# Changing a helical minibinder against a bacterial four-helix bundle

The target was a four-helix bundle protein from candidate-phyla bacteria, possibly just one domain of it, and the binder was a 64-residue, three-helix miniprotein.

Target sequence: MLIKDFTDILAWQKAQSLAVSVITMLGKNDDITLKYEIIKAALSVPSAIAAGFERRSQGEFKEFLYLAKAKASEVRTLLLVAKDIQEIDQSTCDDLMSQVEDVSKLTYGFIKTFIDKDKKKKTTEAVA

Starting design: DDDDSSEEQREAFERLERLDEKVEEALRAGRDEEAKRFLKEALIVYGKQQGLSEEEIEALLSQI

A model of the two together, with the target as the first chain:
């Protein structure tokens, strides 16, 4: 239950891996006109998770997690456009899309834990 | 003082947002080399924020 650092968060770990994959798979390919937009969106995902984790409240963290999910959706959209205009091949698109889906699911799952806690108003801890 | 870590992460995130705007402006202007320079700067800020080693950051920089 204790998360000491944002690097312990699975959603962050997957987001970091996605950002690295986007950079290494697309960065040197001059045929990809969208590469810089994809890279910058991909960097924003783990960045938002890290910044949100350092906030003092769960509400602020949740807001950053929504932002991270929105940025993951931006990566997804740009990848689909890049594939549709034939700038990336099917194998590359499938690989990166699979990573985006993992990040999005994990980020949303994390957000949902805060929504569920708020609705139930459950008091399970002994500390204030 | 108790918020130093939070402030550092917030400042890095905000700097990345500003660099994102600069990349976008350069791309709209057709200045791809300028966009690349801002993105490399963003990658350095990002790498430090995420705790990447200098070696890991350099490896990523070499890819763009």
């Amino acid at each position: 239950m204790l998360i000491k650092d944002f690097t312990d968060i699975l959603a962050w770990q997957k987001a970091q891996s996605l950002a690295v994959s986007v950079i290494t798979m697309l960065g040197k390919n001059d045929d990809i006109t969208l590469k810089y937009e994809i890279i910058k969106a991909a960097l924003s995902v783990p960045s938002a998770i890290a910044a949100g984790f350092e906030r003092r409240s769960q509400g602020e963290f949740k807001e950053f997690l929504y932002l991270a999910k929105a940025k993951a959706s931006e990566v997804r959209t740009l990848l689909l456009v890049a594939k549709d205009i034939q700038e990336i091949d099917q194998s590359t698109c499938d690989d990166l899309m699979s990573q985006v889906e993992d990040v999005s699911k994990l980020t949303y799952g994390f957000i949902k834990t805060f929504i569920d806690k708020d609705k139930k108003k459950k008091t399970t801890e002994a500390v204030a | 003082d108790d918020d130093d870590s939070s402030e550092e992460q917030r400042e890095a995130f905000e700097r990345l947002e500003r660099l994102d705007e600069k990349v976008e402006e350069a791309l709209r202007a057709g200045r791809d080399e300028e966009a690349k320079r801002f993105l490399k700067e963003a990658l350095i800020v990002y790498g430090k924020q995420q705790g990447l080693s200098e070696e890991e950051i350099e490896a990523l920089l070499s890819q763009i």

The binder's first helix laid F13 against target S47, A48, A51, F64 and L67, and formed salt bridges from D20 and E24 to target K40. Its second helix ran L39, L43, Y46 and Q50 along the target from Y36 to W12. The third rested L60 and Q63 around target I23.

All structures and binding effects here were computed rather than measured, and may be mistaken. Each step was compared with the baseline, the best design up to then, and its changes were carried forward only where stated.

## 1. S5D/L60R

With S5D/L60R, the binder was predicted to bind far less strongly. Binder S5 had hydrogen-bonded to target E54, and L60 had covered target V20 and I23. The variant could not be placed reliably. An acid beside a glutamate and a charge on a hydrophobic patch were both plausible causes.

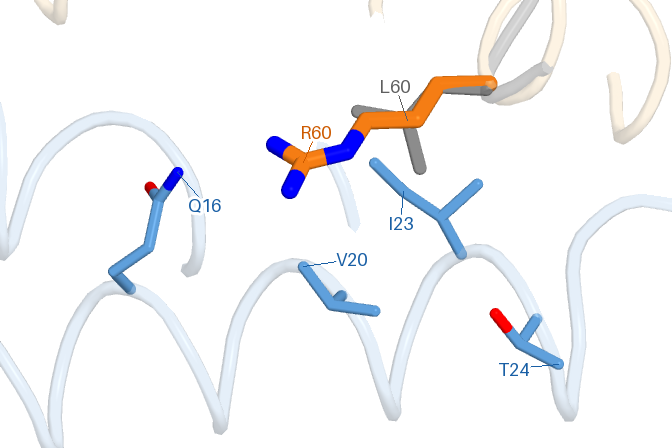
L60R near target V20 and I23, with the old side chain gray, the new one orange and target residues blue. Each close-up shows one of several predicted models, with close polar atoms joined by dashes; the description keeps to bonds found in a majority of the models.

## 2. E8A/G51R

E8A/G51R was a probable improvement. Binder position 8 made no lasting contact either way. Glycine 51 had made none either, but arginine reached from that loop to form salt bridges with target D5 and E54 and lie against F6. This likely explained the gain, although E8A was never tested alone. Both changes entered the baseline.

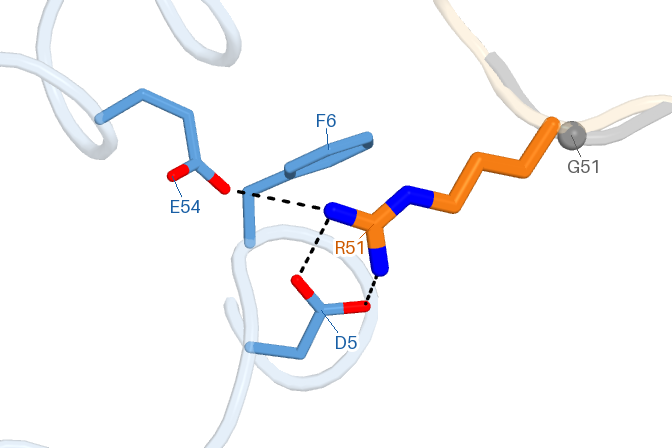
G51R with target D5, F6 and E54.

## 3. L39F/Q49L/L60M

The L39F/Q49L/L60M variant showed poorer predicted binding. Binder F39 still met target Y36 and I39 but not K40, and M60 kept target I23 but lost V20. Leucine at 49 could not make glutamine's hydrogen bonds to target S47. Binder F13 also slipped off target A48 and F64, so the cost may have been shared.

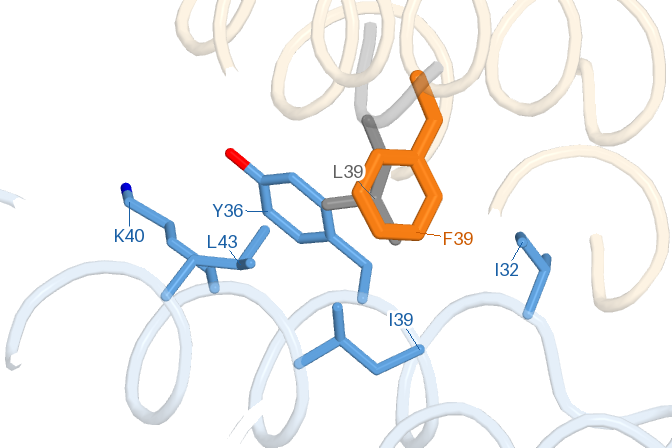
L39F among target Y36, I39, K40 and L43.

## 4. Q50A/R51K

Changed by Q50A/R51K, the binder was expected to bind about as strongly. Binder A50 still touched target W12, without the hydrogen bond or the P46 contact. K51 held target D5 and F6 but not E54. The lost contacts were apparently dispensable.

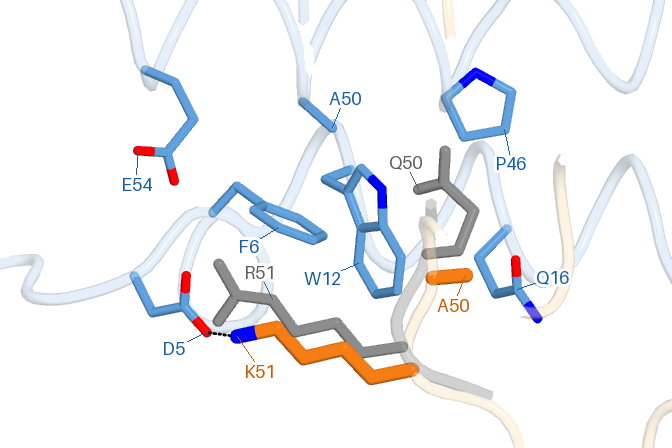
Q50A/R51K with target D5, F6, W12, P46 and E54.

## 5. D1N/L39N

D1N/L39N was a probable impairment, and a large one. Binder position 1 stayed free of the target. L39 had sat against target Y36, I39 and K40, but the binder now adopted a different pose, with N39 at target K112 and I115. A small polar amide probably could not hold the original hydrophobic site.

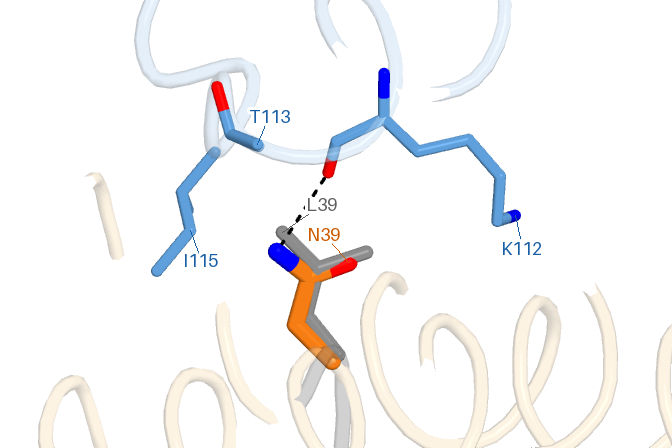
L39N with target K112, T113 and I115, the old binder overlaid on the new pose.

## 6. D3H/Y46F

The D3H/Y46F variant showed better predicted binding. Binder H3 gave up the salt bridge to target R56. F46 lost tyrosine's hydrogen bond to target Q16 but stayed against Q16, L43 and P46. The contacts did not explain the gain, though a partly buried hydroxyl can cost more to strip of water than its bond repays. Both changes were kept.

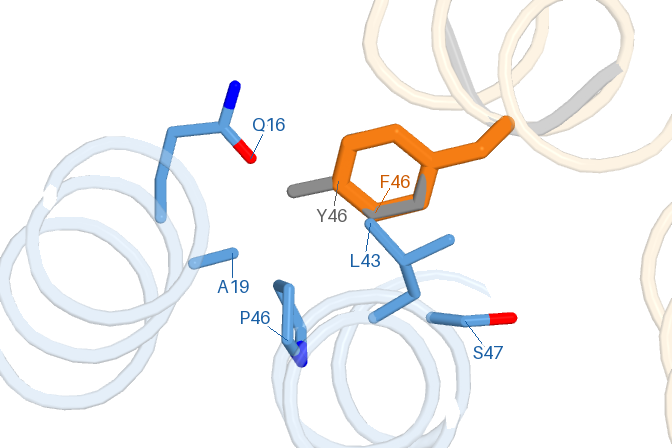
Y46F among target Q16, A19, L43 and P46.

## 7. F46N/Q63T

After F46N/Q63T, the binder was modelled as binding far more weakly. Binder N46 only grazed target L43 and S47, leaving the ring's site largely unfilled. T63 kept the backbone hydrogen bond to target K28 but left I23 and T24. The loss of nonpolar coverage at either site could have been responsible.

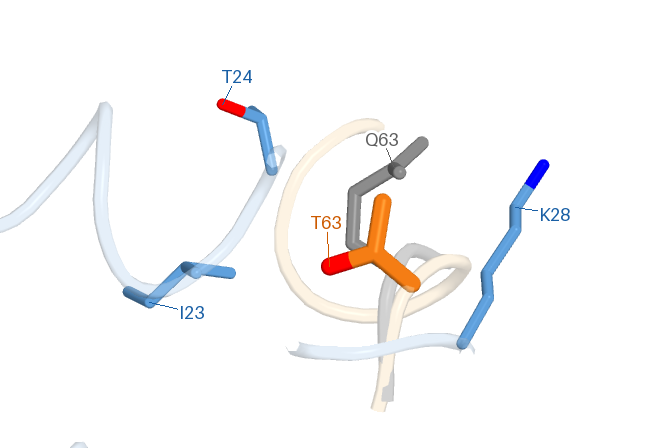
Q63T with target I23, T24 and K28.

## 8. D32E/I64G

For D32E/I64G, the prediction was a severe impairment. Binder D32 had only brushed target Y36, while the terminal I64 had rested against target G27. No dependable pose emerged. Removing that last hydrophobic side chain may have loosened the binder's end, but the changes were not separated.

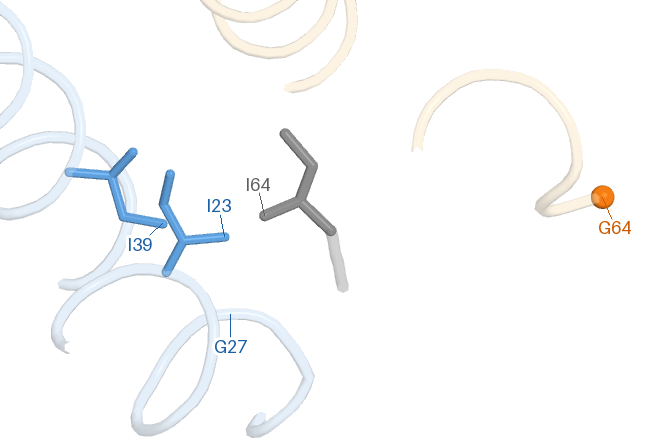
I64G near target I23, G27 and I39, the variant overlaid on the earlier pose.

## 9. L43H/L52N

The L43H/L52N variant showed much poorer predicted binding. Binder L43 had touched target I23, and L52 had skimmed target Q16. With both leucines made polar, the binder found no convincing position. Histidine probably fitted badly between target I23 and L43.

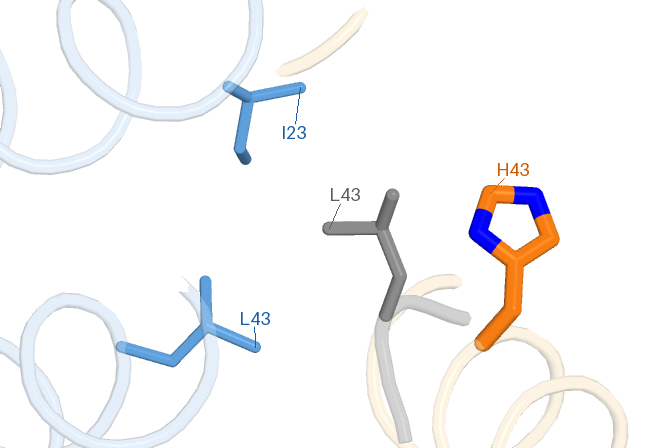
L43H near target I23 and L43, the variant overlaid on the earlier pose.

## 10. S6A/V23I/Q63A

With S6A/V23I/Q63A, the binder was predicted to bind more strongly. Binder A6 traded a hydrogen bond to the backbone of target E54 for close contact with that residue, and binder I23 met target K40 as valine had. A63 preserved glutamine's contacts with target I23 and T24 and the backbone bond to K28. With contacts so similar, the gain may have reflected alanine's preference for helices or isoleucine's extra bulk. All three changes joined the baseline.

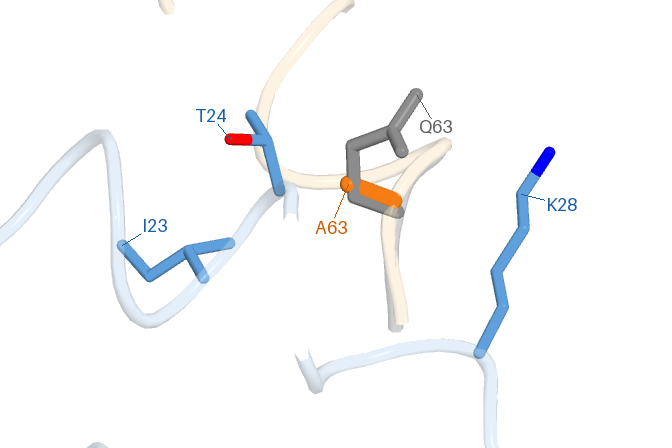
Q63A with target I23, T24 and K28.

## 11. E24D/L39D

E24D/L39D probably impaired binding heavily. Binder E24 had paired with target K40, close to the like-charged E37, and L39 had lain against target Y36 and I39. The variant had no trustworthy pose. Echoing step 5, a polar group at 39, now charged, was the likelier cause.

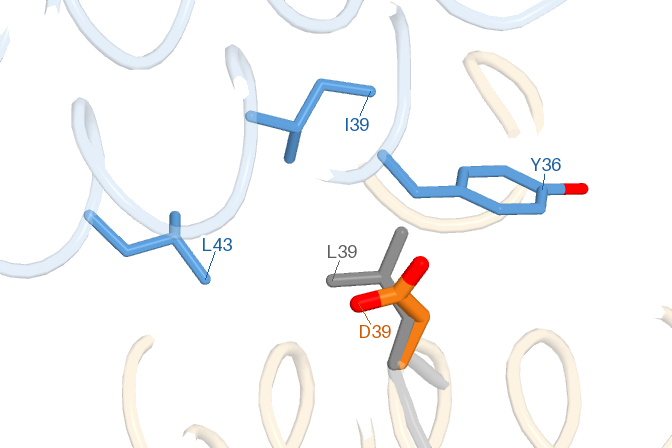
L39D near target Y36, I39 and L43, the variant overlaid on the earlier pose.

## 12. Q9L/R10F/F46L

The Q9L/R10F/F46L variant showed far weaker predicted binding. Binder Q9 had met target A50 and E54, R10 had grazed R55, and F46 had covered L43 and P46. No reliable placement remained. Leucine may have been too small to replace the ring, or the new hydrophobic groups may have clashed with the charged edge of the site.

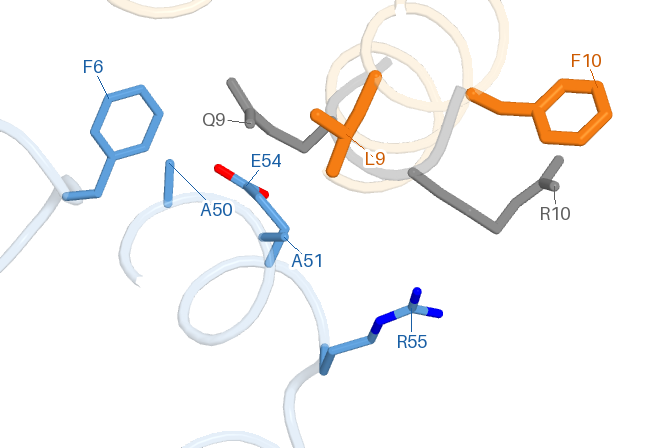
Q9L/R10F near target A50, A51, E54 and R55.

## 13. D20E/L43Y

Given D20E/L43Y, the binder was expected to bind much less strongly, and its position became uncertain. Binder D20 had formed a salt bridge with target K40, which glutamate could in principle preserve. Suspicion fell more on tyrosine, bulky and polar-tipped, where leucine had fitted against target I23 and L43.

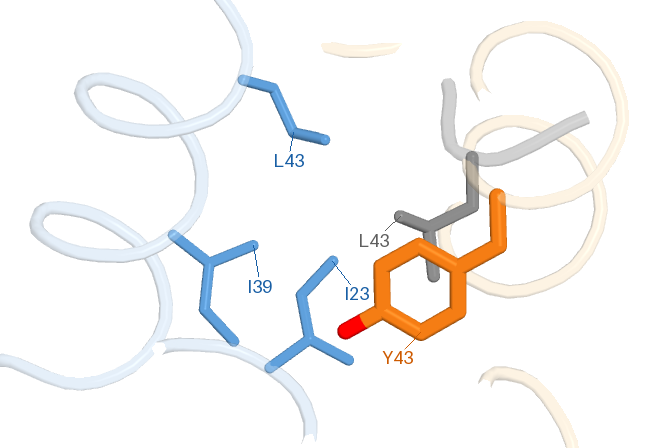
L43Y near target I23, I39 and L43.

## 14. E24D/L43A

E24D/L43A was a probable impairment. Binder D24 retained the salt bridge to target K40, whereas A43 no longer reached target I23 or L43. The pose survived, suggesting that a gap at 43 was less disruptive than a polar ring.

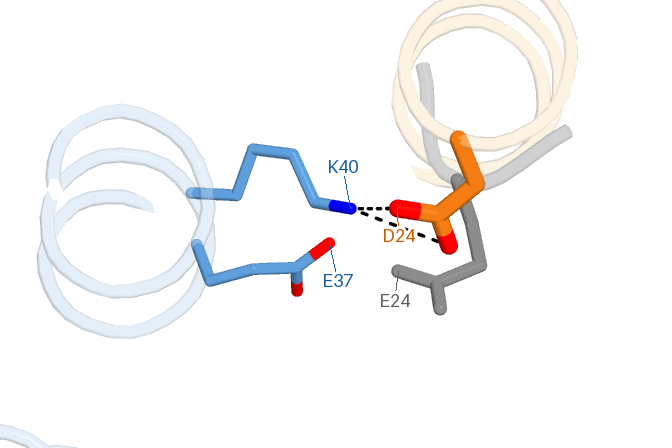
E24D with target E37 and K40.

## 15. S5A/I64R

The S5A/I64R variant showed much poorer computed binding. Binder A5 could not hydrogen-bond to target E54. R64 skimmed target G27 and K28 but lost isoleucine's light contacts with I23 and I39, and brought a positive charge near a lysine. These modest contact changes did not fully explain so large a drop.

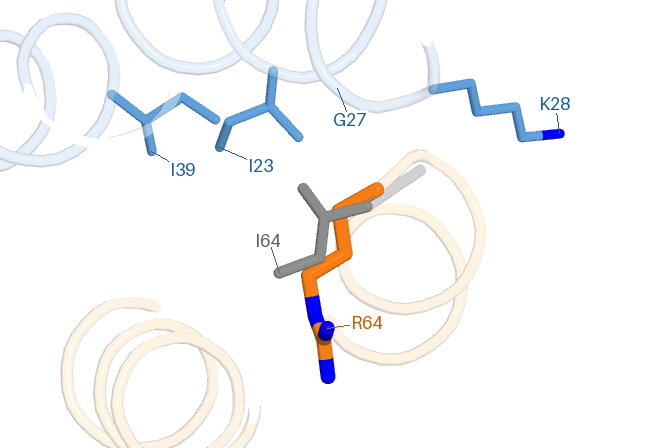
I64R near target I23, G27, K28 and I39.

## 16. E24D/I44V/E58Q

Carrying E24D/I44V/E58Q, the binder was predicted to bind about equally well. Binder positions 44 and 58 had no persistent target contacts before or after, and D24 again paired with target K40. This tolerance of the shorter acid pointed to L39D and L43A as the costly changes in steps 11 and 14.

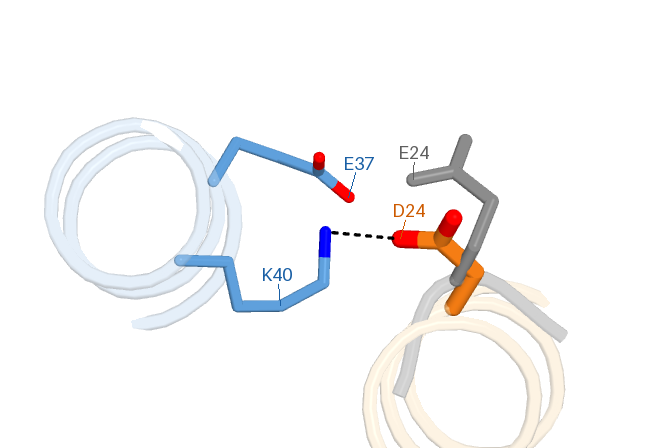
E24D beside target E37 and K40.

## 17. F13H/E24Y

For F13H/E24Y, the forecast was an impairment. Binder H13 kept none of phenylalanine's contacts with target S47, A48, A51, F64 and L67, probably being too polar for that patch. Y24 touched target Y36 and hydrogen-bonded to E37, but gave up the K40 salt bridge.

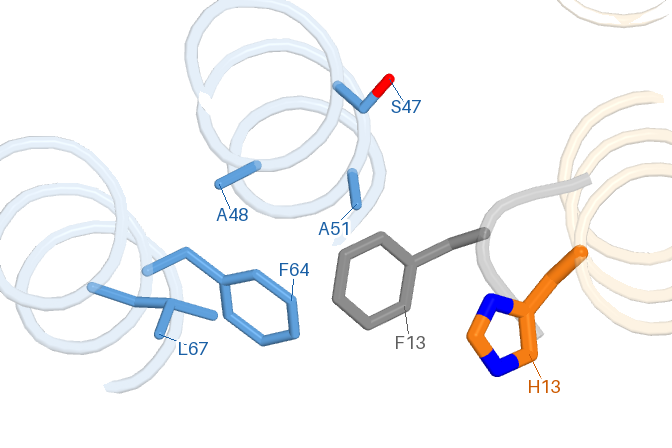
F13H near target S47, A48, A51, F64 and L67.

## 18. L52M/A63F

The L52M/A63F variant showed essentially unchanged predicted binding. Binder M52 sat more closely against target Q16. F63 kept target I23, T24 and the backbone bond to K28, and now also leaned on that lysine. There was evidently room for a ring, but no net benefit.

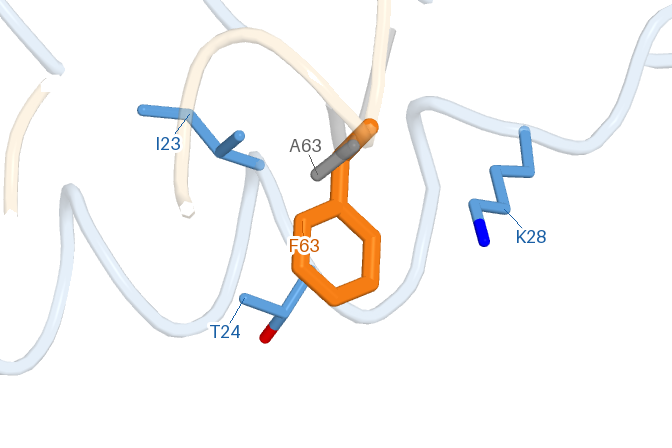
A63F with target I23, T24 and K28.

## 19. D20E/Q50M

With D20E/Q50M, the binder was predicted to bind less strongly. Binder E20 kept the salt bridge to target K40. M50 stayed against target W12 and P46 but lost the hydrogen bond to W12, a loss tolerated in step 4. Binder F13 withdrew from target A48 and F64, so a longer side chain at 20 or the methionine may have shifted the first helix.

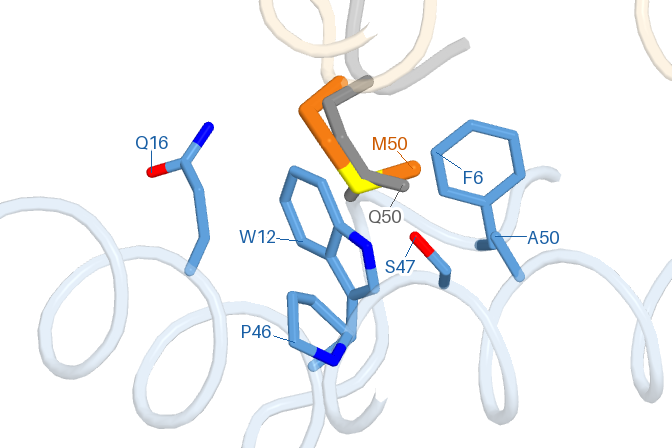
Q50M among target W12, Q16 and P46.

## What this target wants from a binder

The best design was the baseline from step 10, carrying D3H/S6A/E8A/V23I/Y46F/G51R/Q63A. It was predicted to bind far better than the start, with a confidently modelled interface.

Final design: DDHDSAEAQREAFERLERLDEKIEEALRAGRDEEAKRFLKEALIVFGKQQRLSEEEIEALLSAI

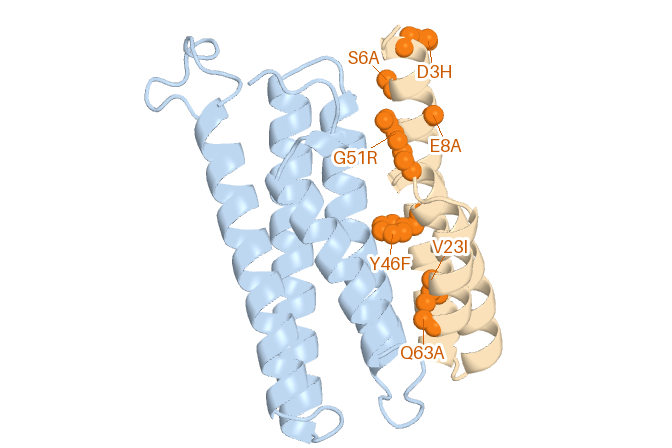
The final complex, with the target pale blue, the binder pale orange and side chains that differ from the start as orange spheres.

The predictions favored a hydrophobic core of well-matched sizes: binder F13 at target A51, F64 and L67; L39 at target Y36 and I39; L43 and L60 around target I23; and F46 over target L43 and P46. Variants that put polar or charged residues at these positions all fared worse, as did those that resized the leucines or shrank F46, though every change was tested alongside others.

Around that core, they favored acids at binder 20 and 24 facing target K40, with aspartate preferred at 20 and either acid at 24, and a positive residue at 51 reaching target D5. Binder S5 and Q49, hydrogen-bonded to target E54 and S47, and the hydrophobic I64 also looked worth keeping. Position 63 accepted small or large side chains while its backbone bonded to target K28. Extra contacts alone did not ensure better predicted binding, and the main thing to avoid was polarity or a poor fit in the core.